Scientist: The target is a thioesterase from Mycobacteriaceae, possibly just one domain of it: MVSGIDLAAMLHDAANDLVAELFGAADLNSLAKLVIRPVLRGISAVFDAPLTPGTPVIVGATLESLSRRSFELRTGAWMAQTRELVAHGGAAFVVVDAKSRKAVAVPENVTDALRRLRPALSASAKTSDNQ

The starting binder is a nanobody, numbered sequentially along its chain: EVQLVESGGGLVEAGGSLRLSCVASGLISSIDSMAWFRQVPGQEREFVSHILVAFDDTYYADSVKGRFTISRDNAKNAMYLQMNELKPDDTAVYYCAATSGWSRFLTKPESYGFWGQGTQVTVSS

Predicted starting complex, target first:
Amino acid sequence: MVSGIDLAAMLHDAANDLVAELFGAADLNSLAKLVIRPVLRGISAVFDAPLTPGTPVIVGATLESLSRRSFELRTGAWMAQTRELVAHGGAAFVVVDAKSRKAVAVPENVTDALRRLRPALSASAKTSDNQ
Amino acid sequence: EVQLVESGGGLVEAGGSLRLSCVASGLISSIDSMAWFRQVPGQEREFVSHILVAFDDTYYADSVKGRFTISRDNAKNAMYLQMNELKPDDTAVYYCAATSGWSRFLTKPESYGFWGQGTQVTVSS
């Protein structure tokens, strides 16, 4: 059986791939060099079904919530053939300015891209002032 | 609350094509997966196709793979099913379905909380 650690890594890899894409970085190494960059605050994983090694999976991430200076992604993994949920989780990020070391607003291009993933997330949901 | 409205059903000759539409309204921000199911009277609803909204990940029942194409238009909050090379066995009422959150079983009707009224597709031989 695929271990819980391996399942959690699959979920988190999907979140990291999305975050790198949102910030215009090729990978995590490039992401870490940006002046305005996301910093991981927490991850979670829930294991919904056992997975036999070699079973093809679909893994992905989408927007869970968006605040002025932070966002959360929701992750999921499904068996490709049966479409049964294997695991799900989340990743929480705060956007920081590397020079000042302070939390800053999520860049507008990033918030626009996140809203395109979930187009019904309205402007009225965007202004949670959780500084 | 999500409302789904299907359209585009009708009568077509075998080998022909139809395009079904499903327009979503209401709290559409909660939708994570959308699907098409079909039902012949006296039988259970049969899975046709689904899409994971954020990933544009599509999946098809074997009976329709290569003939049907599911797609979305996010600007219109619409889902489409392009049905080509139609066969008499494709005759059914087609339902649009949607759910919020990550569904346990994306091919099962029990996983979907919102349903349209259905649109009839009839394929004559």

Where is the site?

Colleague: It spans a set of strands, neighbouring loops and the target's C-terminal stretch. All the structures and outcomes here are computed predictions, untested by experiment. Each step makes swaps in the parent, the best binder so far.

Scientist: Does leucine in place of Tyr59, with proline in place of Gly101, make a stronger binder?

Colleague: No, it's predicted to be far weaker. Tyr59 in CDR2 hydrogen-bonds to the target's Gln81 backbone and rests against its Arg83, while Gly101 in CDR3 grazes target Arg74. Leucine's side chain cannot hydrogen-bond and proline may distort the loop, but the variant can't be placed reliably.

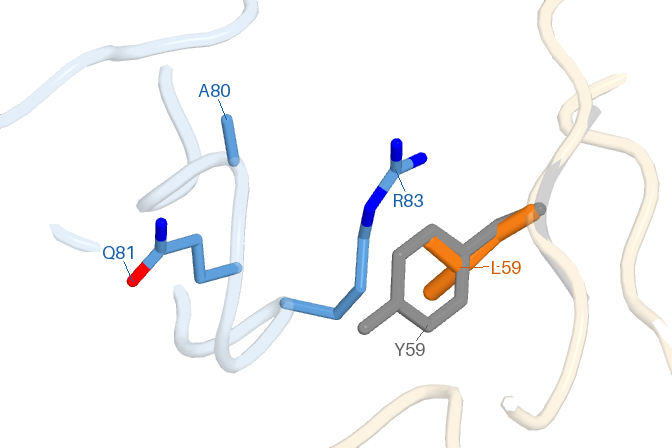
Leucine (orange) in place of Tyr59 (gray), overlaid on the parent's pose, with target Ala80, Gln81 and Arg83 (blue). The close-ups each come from a single predicted structure, whose polar contacts are dashed; the description keeps to bonds found in a majority of the models.

Scientist: Glutamate in place of Asp32 and proline in place of Thr58: gain, loss or wash?

Colleague: A predicted loss. Asp32 in CDR1 forms salt bridges with target Arg74 and Arg118, and Thr58 brushes target Arg83. Glutamate keeps the charge, so its length or proline's rigidity may be responsible, though the new pose is uncertain.

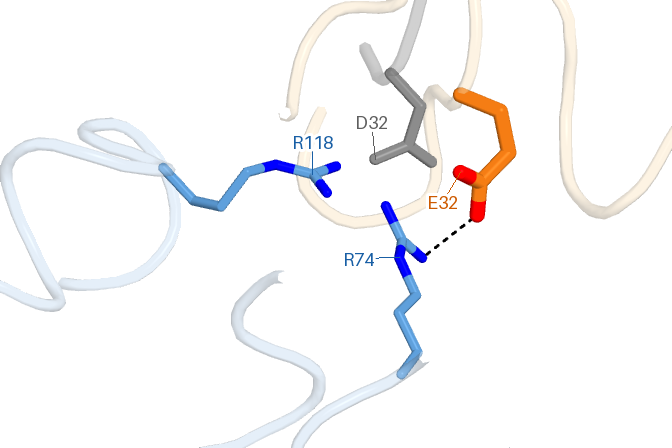
Glutamate in place of Asp32, with target Arg74 and Arg118.

Scientist: Do serines in place of Asp57 and Arg104, plus leucine in place of Phe105, weaken the interaction?

Colleague: Yes, greatly, in the model. In the parent, Asp57 pairs with target Arg83, Arg104 bonds to the backbone of target Asp48 and Leu85, and Phe105 lies against target Glu84. Smaller side chains may give up much of that, but there's no dependable structure to check.

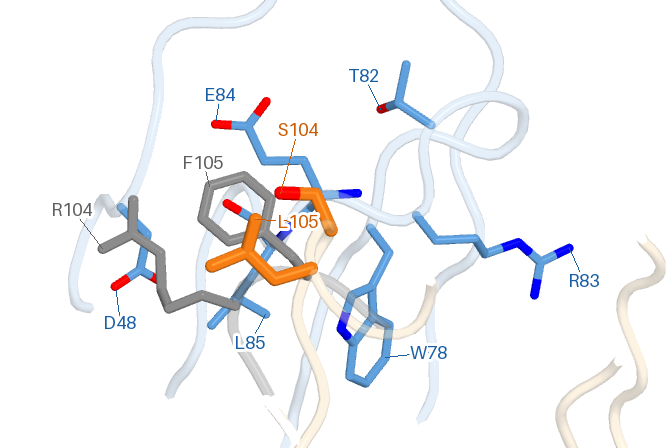
Serine in place of Arg104 and leucine in place of Phe105, overlaid on the parent's pose, with target Asp48, Glu84 and Leu85.

Scientist: How does the bound state respond to glycine in place of Ala54, tyrosine in place of Phe105 and tryptophan in place of Leu106?

Colleague: It's predicted to be destabilised, with no clear pose. Ala54 meets target Thr62, while Leu106 nestles against target Trp78 and Arg83, bonding backbone to backbone with the latter. Glycine may leave a gap, and tryptophan may be too bulky.

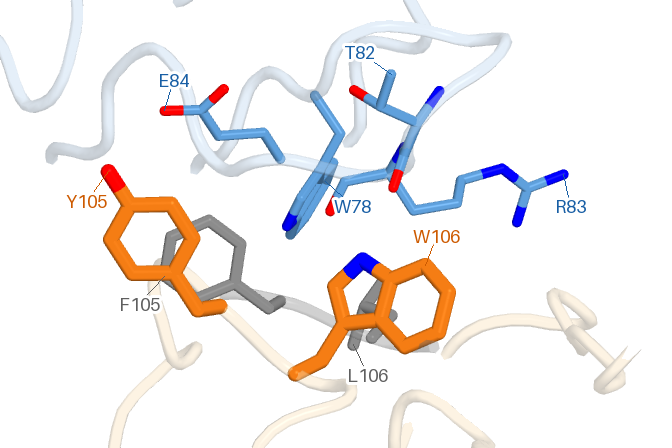
Tryptophan in place of Leu106 and tyrosine in place of Phe105, with target Trp78, Arg83 and Glu84.

Scientist: Do phenylalanine in place of Leu52, asparagine in place of Asp57 and glycine in place of Ser111 weaken or strengthen the grip?

Colleague: They strengthen the predicted grip, and this becomes the parent. Phe52 meets target Trp78 as leucine did, perhaps benefiting from contact between rings. Asn57 trades the salt bridge to target Arg83 for a hydrogen bond and reaches target Ile58. Position 111 makes no lasting contact, and binder His50 and Phe55 lose some packing. No single swap can take the credit.

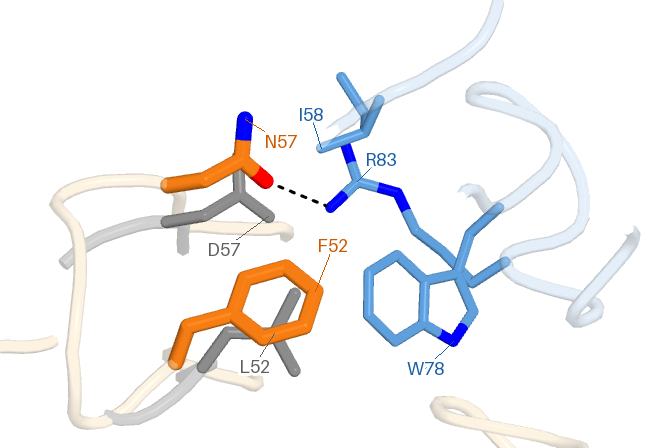
Asparagine in place of Asp57 and phenylalanine in place of Leu52, with target Ile58, Trp78 and Arg83.

Scientist: Is the binder stronger with glutamate in place of Ser29 and arginine in place of Leu106?

Colleague: No, it's expected to be much weaker. Ser29 has a backbone hydrogen bond with target Arg118, and Leu106 sits against target Arg83. Another positive charge there could be repelled, although the variant's placement is unresolved.

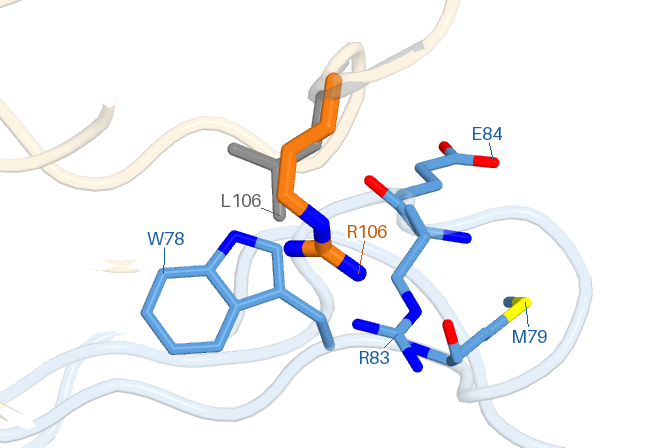
Arginine in place of Leu106, overlaid on the parent's pose, with target Trp78 and Arg83.

Scientist: Quick check on glutamine in place of Tyr59 and proline in place of Ser103: gain, loss or wash?

Colleague: A computed loss, despite added contacts elsewhere. Glutamine preserves tyrosine's contacts with target Gln81 and Arg83. Proline drops Ser103's backbone hydrogen bond with target Trp78 and only skims target Leu85, which may explain the decline.

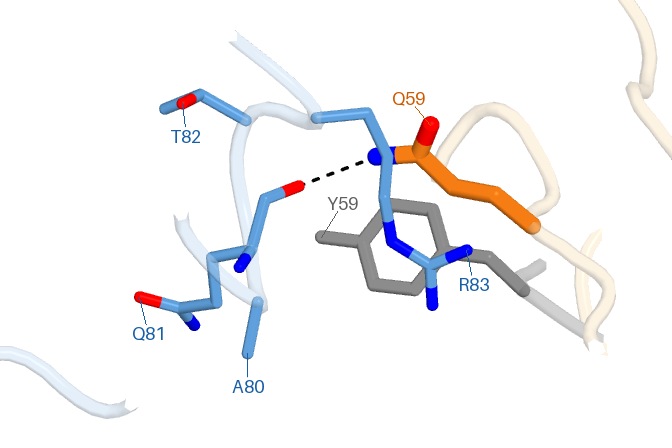
Glutamine in place of Tyr59, with target Gln81 and Arg83.

Scientist: Do alanine in place of Ile31 and valine in place of Leu106 weaken the interaction?

Colleague: Yes, the modelled interaction weakens. Position 31 has no stable contact either way. The shorter valine still touches target Arg83 but loses the backbone bond to it and the contact with target Trp78. Binder Thr107 also lets go, while CDR1 gains contacts, so the cause is unclear.

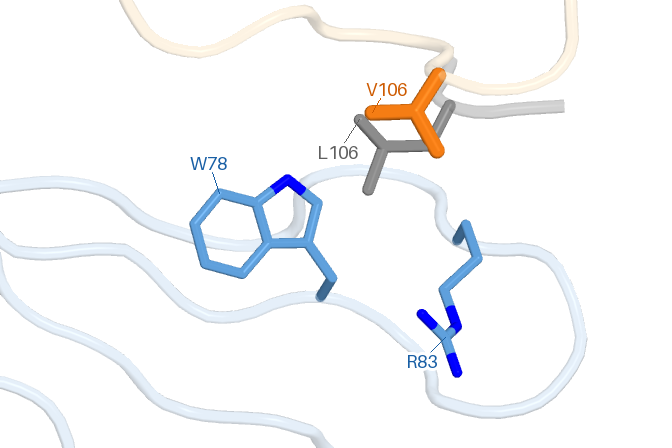
Valine in place of Leu106, with target Trp78 and Arg83.

Scientist: What happens to the bound state with asparagine in place of Phe55, isoleucine in place of Trp102 and lysine in place of Thr107?

Colleague: It's severely destabilised in the prediction. Trp102 spreads over the target's strands at Thr62, Arg74 to Gly76, and Trp78, bonding to the Thr75 backbone. Phe55 covers target Gly60, and Thr107 adjoins target Arg83. Without a trustworthy pose, I can only infer that removing two rings and adding a positive charge is costly.

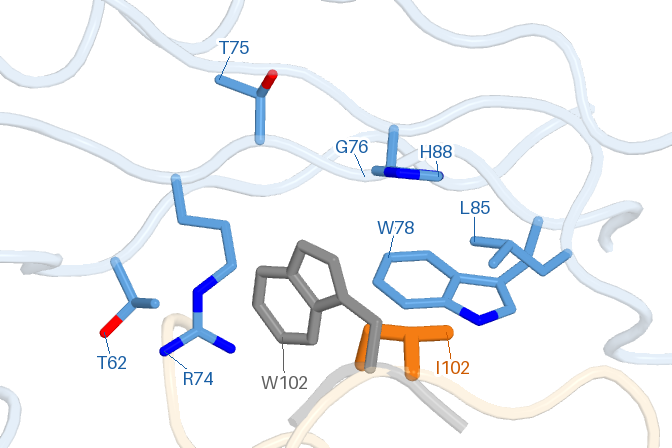
Isoleucine in place of Trp102, overlaid on the parent's pose, with target Thr62, Arg74, Thr75 and Trp78.

Scientist: Does the grip weaken or strengthen with phenylalanine in place of Tyr59 and threonine in place of Arg104?

Colleague: It's predicted to weaken sharply. Phenylalanine still lies along the target loop but, lacking the hydroxyl, loses the bond to its Gln81. Thr104 gives up the backbone pairing with target Leu85, and binder Ser103 and Leu106 lose their backbone bonds too, suggesting that CDR3 loosens.

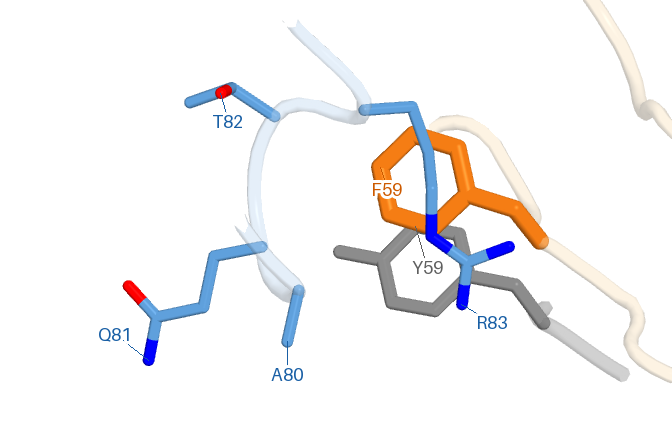
Phenylalanine in place of Tyr59, with target Gln81, Thr82 and Arg83.

Scientist: Is the variant with leucine in place of Ile31 and asparagine in place of Ser103 a stronger binder?

Colleague: No, it's modelled as far weaker, with no settled pose. Ile31 has no persistent contact, and Ser103's bond with target Trp78 involves backbone, so the contacts don't explain the size of the drop.

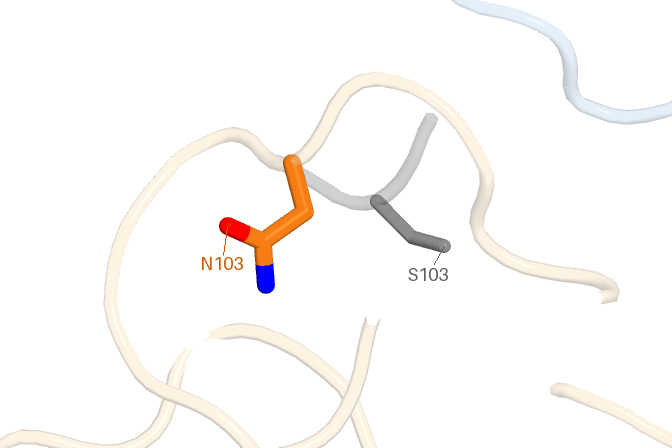
Asparagine in place of Ser103, with no target residue near enough to draw.

Scientist: Arginine in place of Ile28 and isoleucine in place of Leu106: gain, loss or wash?

Colleague: A large predicted gain, and both carry forward. Ile28 had no steady contact, and Arg28 merely grazes target Leu121, but the binder's Val2 and Ala24 now press against that leucine, and its Ser25 meets target Ser124. Ile106 loses the same contacts valine did, so the benefit plausibly comes from engaging the target's tail, though neither swap is isolated.

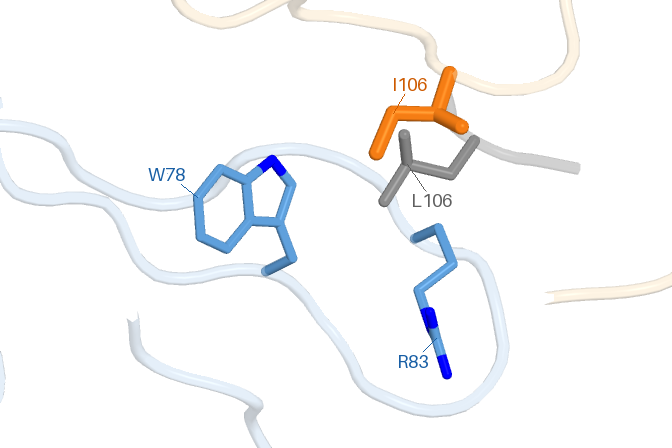
Isoleucine in place of Leu106, with target Trp78 and Arg83.

Scientist: Do phenylalanine in place of Tyr59 and leucine in place of Ser100 weaken the interaction?

Colleague: Yes, by a wide predicted margin. Each removes a hydroxyl and its hydrogen bond, to target Gln81 and Arg118 respectively. Binder Ala24, Ser25 and Gly26 also lose their hold on the tail.

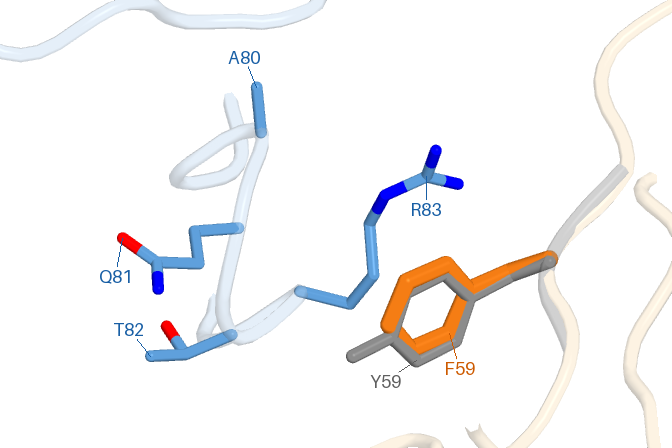
Phenylalanine in place of Tyr59, with target Ala80 through Arg83.

Scientist: How do alanine in place of Ser29 and leucine in place of Tyr59 affect the bound state?

Colleague: The computed complex is strongly destabilised. Ser29 in this parent pairs backbones with target Leu121, which alanine only brushes. Alanine has the same backbone groups, so the loop probably shifts. Leu59 stays against target Arg83 but loses the bond to target Gln81.

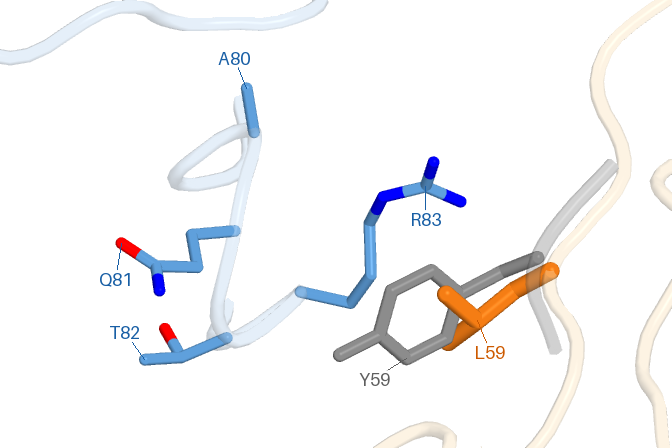
Leucine in place of Tyr59, with target Gln81 and Arg83.

Scientist: Do aspartate in place of Asn57 and leucine in place of Ile106 weaken or strengthen the grip?

Colleague: They strengthen the modelled grip, and both reversions stay. Asp57 turns the hydrogen bond with target Arg83 back into a salt bridge. Leu106 regains its backbone bond to that arginine and its contact with target Trp78. This suggests the earlier gains owed more to the accompanying swaps.

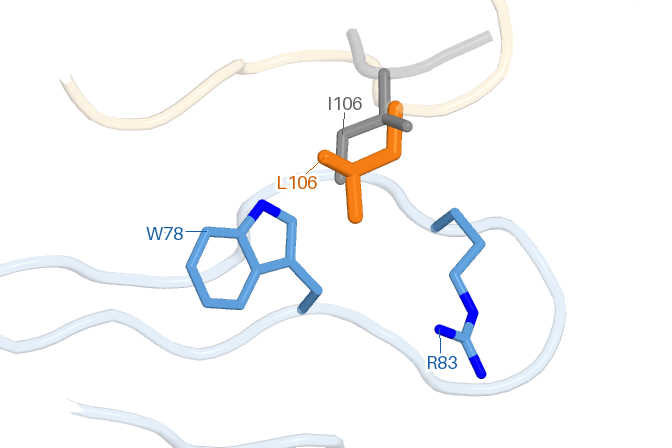
Leucine in place of Ile106, with target Trp78 and Arg83.

Scientist: Which design is best overall?

Colleague: That one, predicted to bind far better than the start, with a confidently modelled interface. It differs only by Arg28, Phe52 and Gly111: EVQLVESGGGLVEAGGSLRLSCVASGLRSSIDSMAWFRQVPGQEREFVSHIFVAFDDTYYADSVKGRFTISRDNAKNAMYLQMNELKPDDTAVYYCAATSGWSRFLTKPEGYGFWGQGTQVTVSS

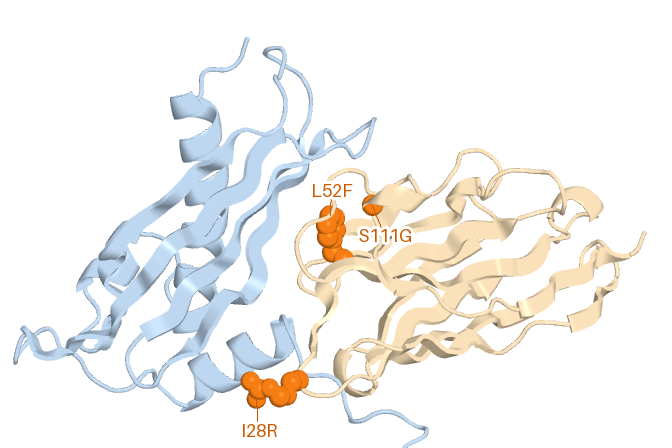
The final complex, with the target pale blue, the binder pale orange and the changed side chains as orange spheres.

Scientist: So what does this target want from a binder?

Colleague: The predictions favour aromatic rings over its strands, with binder Phe52, Phe55 and Trp102 gathered around target Trp78. Around target Arg83, they favour a negative charge at binder position 57, leucine at 106 and tyrosine at 59, whose hydroxyl can reach the loop's backbone. Binder Ser103, Arg104 and Leu106 secure CDR3 through backbone bonds.

Near the tail, target Arg118 takes an acid at binder position 32 and a small hydroxyl side chain at 100. Target Leu121 gets nonpolar cover from binder Val2, Ala24 and Ile31, while CDR1 pairs with the tail's backbone.

The predictions disfavour replacing Tyr59 or Ser103, shrinking Trp102 or Arg104, adding prolines to the contact loops, and putting a bulky ring or positive charge at 106. Those swaps always come with others, so each warning is an inference.